# Designing a minibinder against a death-on-curing toxin

The target was a bacterial death-on-curing family toxin from a type II toxin-antitoxin system, possibly one domain of the full protein.

Target sequence: MTALPRFLSADIAIAVHDRQLAEHGGPAGVKDMGLLESAMARPVNKHAHGEEDLCALAAAYAYGIARNHPFVDGNKRTAWVIARLFLKLNAVEIIFEKVDAIEVVLALAAGECPENALAAWFQTRVVVE

The starting binder had 63 residues and two helices: SEFGELYSEKQKPLKKVLDKAFDLEVEKGKYPGLSPEELKKRRKKFRKEFLEEEAELLKDIPN

The predicted pose of the binder on its target:
Amino acid sequence: MTALPRFLSADIAIAVHDRQLAEHGGPAGVKDMGLLESAMARPVNKHAHGEEDLCALAAAYAYGIARNHPFVDGNKRTAWVIARLFLKLNAVEIIFEKVDAIEVVLALAAGECPENALAAWFQTRVVVE
Amino acid sequence: SEFGELYSEKQKPLKKVLDKAFDLEVEKGKYPGLSPEELKKRRKKFRKEFLEEEAELLKDIPN
Repeated sequence: MTALPRFLSADIAIAVHDRQLAEHGGPAGVKDMGLLESAMARPVNKHAHGEEDLCALAAAYAYGIARNHPFVDGNKRTAWVIARLFLKLNAVEIIFEKVDAIEVVLALAAGECPENALAAWFQTRVVVE
Repeated sequence: SEFGELYSEKQKPLKKVLDKAFDLEVEKGKYPGLSPEELKKRRKKFRKEFLEEEAELLKDIPN
């Protein structure tokens, strides 16, 4: 029952990316701003075309970043954190085991997790109040 | 207590998003009975914990 999703912009993704690289090391930076803008537009465009499932929109963020690879490094971590932040900003609580999250992020990065499978991964973990 | 977390100009939009997420939790009643000072401290803790916990989750994954 969320009338309008609260979307995240490219500058948020850059801020998240910068913090992840400060924590984990590696070169920070945007490799291709067009690819980043495209990834960040994906969930907005899906919603404009009728997608209302917040988990599907979160998956669109992660899939777009992981596939487009817009950063020099840290694309996996940024993809995951952006999806998680989107869910939290839209009051969707999920519960998961650490090992399962690592597995899905690795599968996503390897091209072995379709976007709809990632959406389902989130959907099956939503906590109902 | 203000020294625990600093946000540069490039980081301020993220801080605002995290603050909004915290405000939504307050609106849903997750922090009953806290004073304004306690809420200020909890907001700062929320921002720090989200970023650190997600980072820690993935620390063993290659970049």

The site was mostly helical. It included a hydrophobic patch around target I12, V81, L85 and L89, a polar region around Q20, H24 and R77, and a second nonpolar surface around W80, F96 and I102. All structures and outcomes here were predicted by a model, and none was measured experimentally. Each variant was compared with the baseline, the best design up to that point.

## 1. N63E

The binder's C-terminal N63 hydrogen-bonded to target G25, K76 and R77 and lay against D73. Glutamate left the ranking essentially unchanged and was not kept. It bonded instead to the backbone of target G74 and N75, while bringing its charge near D73, so gains and losses may have cancelled.

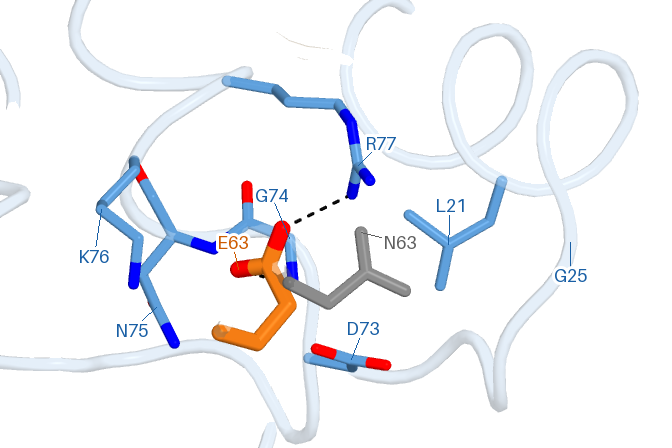
N63E near target D73, G74, N75, K76 and R77, with the old side chain gray, the new one orange and target residues blue. Throughout, dashed lines are the polar contacts of just the one model drawn; the text counts only contacts that most of the models share.

## 2. A21K, E56Q and L57P

Binder A21, in the first helix, rested on target K88. In the second helix, E56 grazed target K98, and L57 packed against W80, F96, K98 and A101. The calculation strongly disfavored this variant, which had no reliable bound structure and was dropped. Proline is a natural suspect, since it disrupts helical hydrogen bonding, but the mutations were not separated.

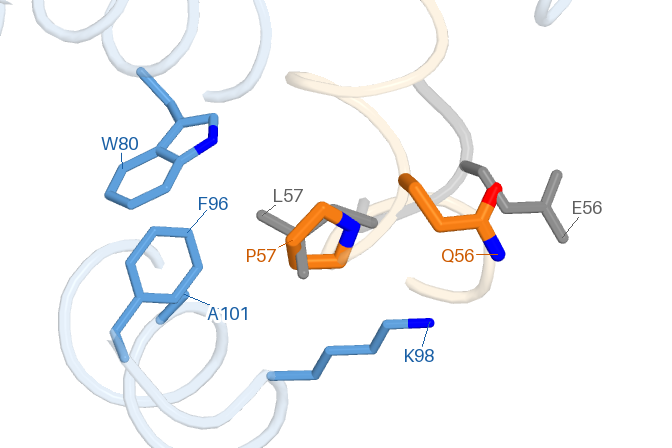
L57P and E56Q with target W80, F96, K98 and A101.

## 3. L58T

Binder L58, late in the second helix, packed on target R77 and W80 and made a backbone hydrogen bond to R77. Threonine outperformed it in silico and entered the baseline. T58 kept the backbone bond, packed on target Q20 and R77, and added hydrogen bonds to Q20 and H24. A small hydroxyl-bearing side chain probably suited these polar neighbors better than leucine.

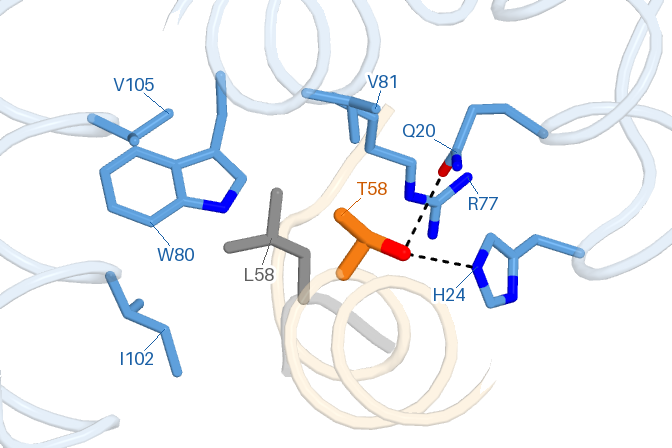
L58T among target Q20, H24, R77 and W80.

## 4. T58D

Aspartate then replaced binder T58, the partner of target Q20, H24 and R77. The variant ranked lower, so threonine stayed. D58 still touched target H24 and R77 but lost all the hydrogen bonds at this position and formed no salt bridge. Polarity alone seemed insufficient: a carboxylate cannot donate a hydrogen bond as a hydroxyl can, and is costly to desolvate.

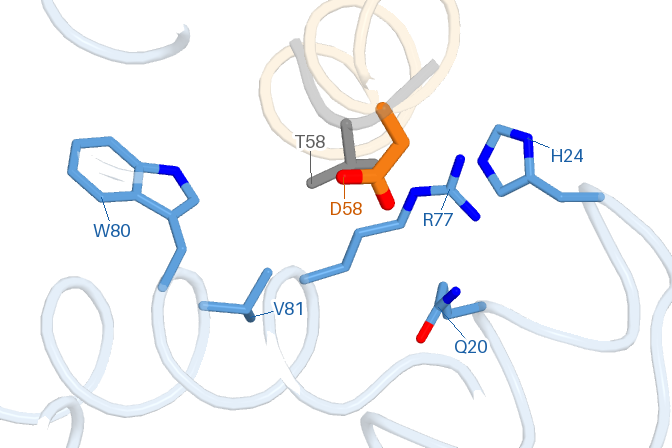
T58D beside target Q20, H24 and R77.

## 5. A21F

In the baseline, binder A21 sat against target K88 and L89. Phenylalanine was expected to hurt binding and was rejected. The ring touched only K88, while binder V17 lost target L8 and binder L18 lost target L85. New contacts to target D18 appeared further along, suggesting that the bulk had shifted the first helix.

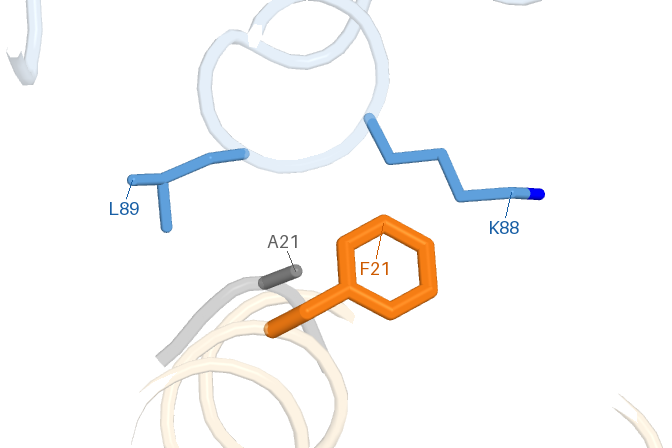
A21F next to target K88 and L89.

## 6. F3Y

Binder F3, in the N-terminal loop, had no persistent contact with the target. Tyrosine made no appreciable difference to the ranking and was not adopted. It also stayed clear of the target, leaving its hydroxyl without a partner there.

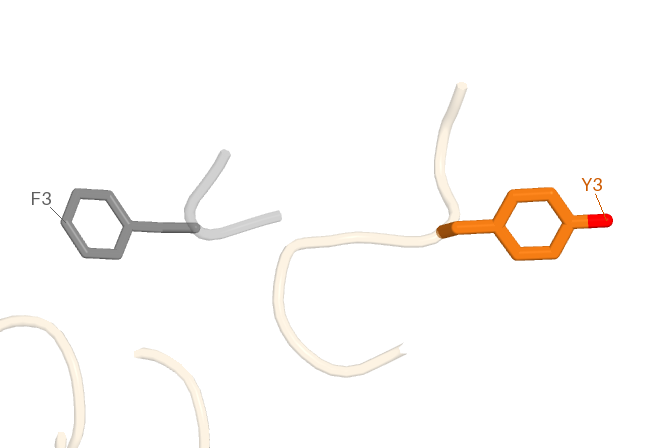
F3Y, with the old binder superimposed on the new pose and no target residue close enough to draw.

## 7. Q11N

Binder Q11, in the first helix, hydrogen-bonded to the backbone of target A15. The shorter asparagine ranked about level with it, and glutamine remained. N11 lost that bond and merely brushed target R19. Either the bond mattered little, or a new one from the backbone of binder K20 to target R6 compensated.

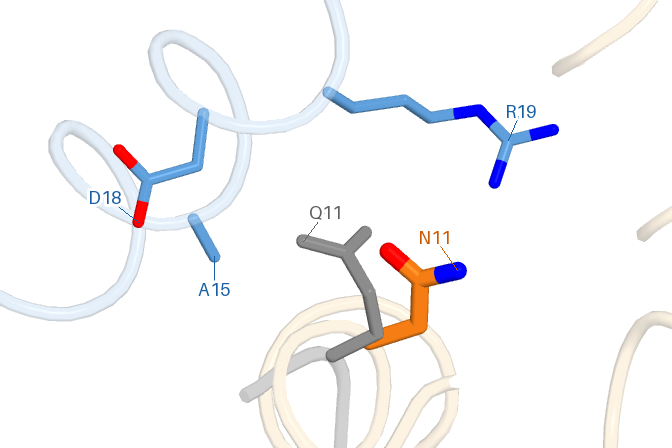
Q11N near target A15, D18 and R19.

## 8. A21E

Glutamate was tried in place of binder A21, against target K88 and L89. It underperformed in silico and was discarded. E21 made a salt bridge with target R6 and kept L89, but binder V17 came away from target L8 and L85. As with phenylalanine, a larger side chain apparently cost the first helix some hydrophobic packing.

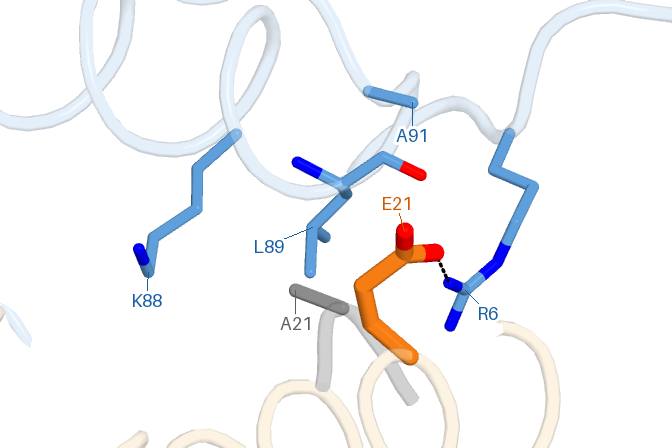
A21E with target R6, K88, L89 and A91.

## 9. K10Q

Binder K10, in the first helix, only skimmed target A15. With glutamine the ranking hardly moved, and the baseline stood. Q10 made the same marginal contact, so the charge probably contributed little.

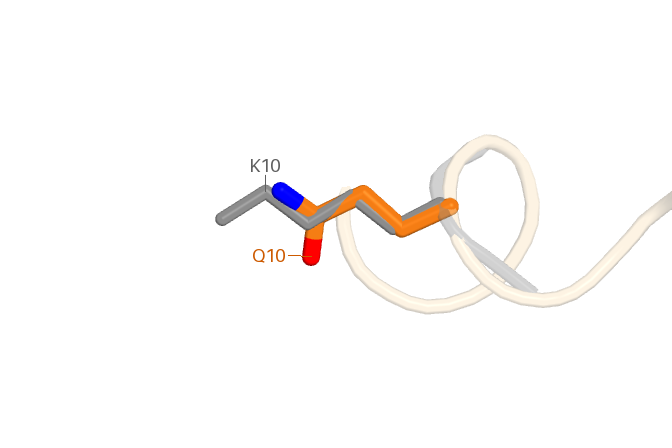
K10Q, with no target residue near enough to draw.

## 10. L18A, E27D and T58S

In the binder's first helix, L18 packed on target L85 and E27 had no lasting target contact; in the second, T58 bonded to target Q20, H24 and R77. The combination ranked far lower and was abandoned, as the model could not place it with confidence. Trimming two contacting side chains may have removed too much packing, but no single mutation could be blamed.

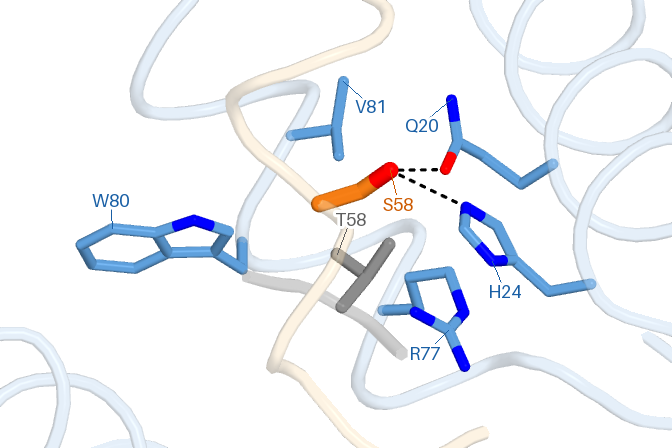
T58S with target Q20, H24, R77, W80 and V81.

## 11. E56Q

Binder E56 now made both a salt bridge and a backbone hydrogen bond with target K98. The calculation was indifferent to glutamine, so glutamate stayed. Q56 kept only the backbone bond, suggesting that the salt bridge was dispensable. Although the baseline had changed, this also pointed toward A21K or L57P as the trouble in variant 2.

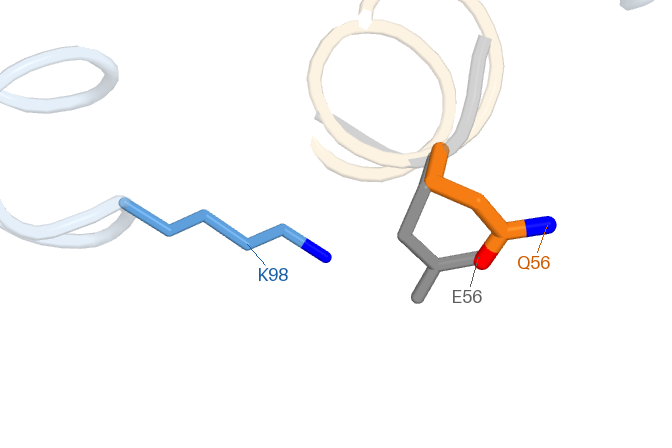
E56Q beside target K98.

## 12. Q11I, L18Y and L24F

Along the binder's first helix, Q11 bonded to target A15, L18 packed on L85, and L24 lay on N90 and A91. Together the mutations underperformed badly in silico and were not retained. I11 traded its hydrogen bond for packing on target R19, Y18 stayed on L85, and F24 added R6. Meanwhile binder V17 lost target L8 and binder F50 lost target V81. The added bulk may have unseated the helices, though the individual effects were unresolved.

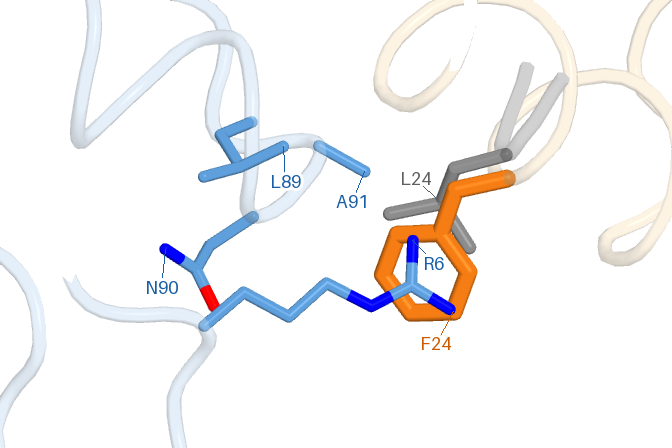
L24F with target R6, L89, N90 and A91.

## 13. L24I

Binder L24, on the target's N90 and A91 loop, was changed to its isomer. The two ranked about equally, and leucine was kept. I24 packed on target R6 and L89 instead, so this edge of the site seemed to accept either aliphatic shape.

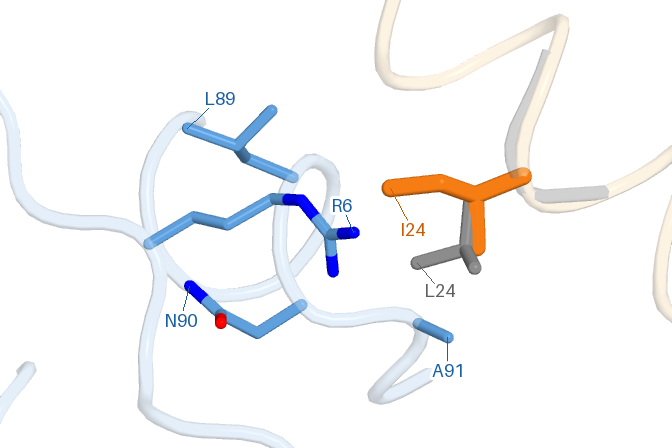
L24I near target R6, L89, N90 and A91.

## 14. G4V, K28Q and E54T

Binder G4, in the N-terminal loop, had no stable target contact, and K28, in the first helix, packed on target A91. E54, in the second helix, hydrogen-bonded to target W80 and formed a salt bridge with R84. The calculation favored this variant, and all three mutations joined the baseline.

V4 remained off the target, Q28 barely reached A91, and T54 packed on V81. Binder E53 took over the salt bridge to target R84, and binder L57 gained target I102. A smaller residue at 54 may have let the second helix settle closer, but the credit belonged to the set.

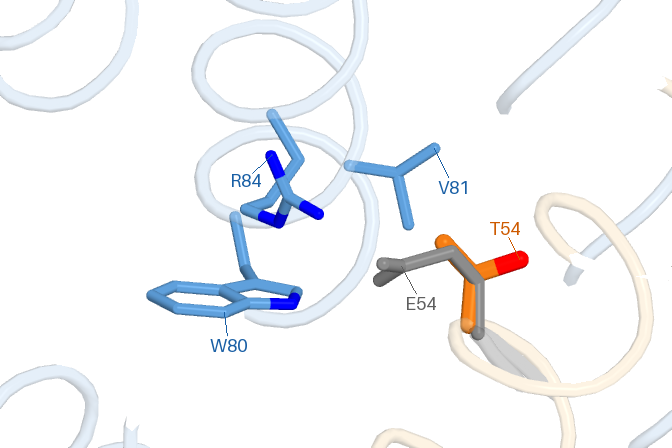
E54T with target W80, V81 and R84.

## 15. F50M

Binder F50, in the second helix, packed against target V81, R84, L85 and K88. Methionine was expected to hurt considerably and was rejected. M50 lost V81, and binder L14 and L18 both lost target L85. The rigid ring probably organized a hydrophobic cluster involving both helices, which a flexible chain could not hold together.

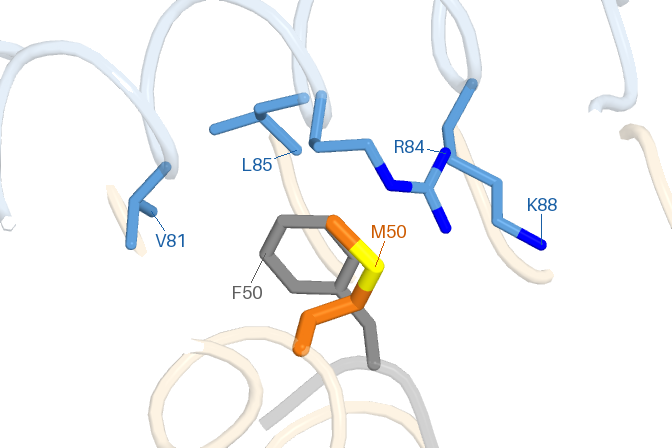
F50M against target V81, R84, L85 and K88.

## 16. F50R

Arginine was also tried in place of binder F50, on the same target patch from V81 to K88. It ranked lower, and phenylalanine stayed. R50 touched only target K88, a like charge, and binder L14 and L18 again left target L85, consistent with a need for the ring. The contacts did not explain why arginine cost less than methionine.

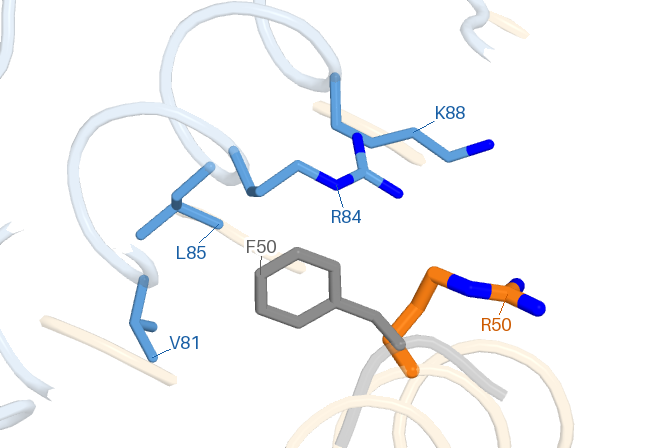
F50R against target V81, R84, L85 and K88.

## The final design

Variant 14 was the best overall, carrying G4V, K28Q, E54T and L58T. It ranked far above the starting binder, with a confidently predicted interface.

Final sequence: SEFVELYSEKQKPLKKVLDKAFDLEVEQGKYPGLSPEELKKRRKKFRKEFLEETAELTKDIPN

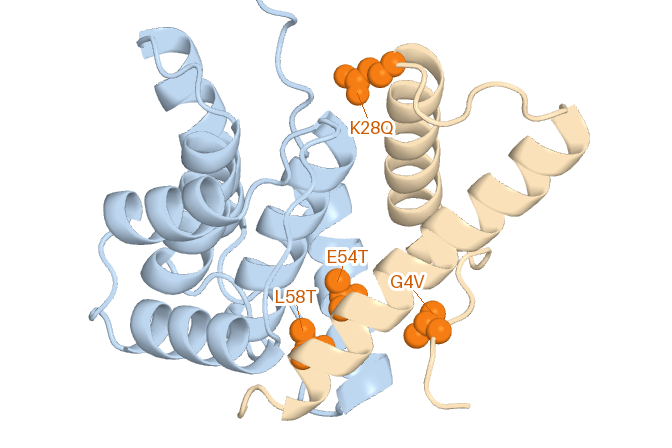
The final complex, with the target pale blue, the binder pale orange and the mutated side chains as orange spheres.

## What this target wants

The predictions favored a hydrophobic cluster around target L85, built from binder L14, V17, L18 and an aromatic F50, with a small alanine at 21. Further along, binder L57 covered target W80, F96 and I102, and I61 reached V105. The clearest single gain was threonine at binder 58, whose hydroxyl suited target Q20 and H24. Threonine at binder 54, with E53 pairing with target R84, was favored too, though only tested alongside other mutations.

The calculations argued against bulky or charged residues at binder 21, aspartate at 58, methionine or arginine at 50 and, less certainly, proline at 57. Binder positions 3, 10, 11, 24, 56 and 63 tolerated conservative single changes. A new salt bridge or hydrogen bond was not enough where the hydrophobic packing loosened.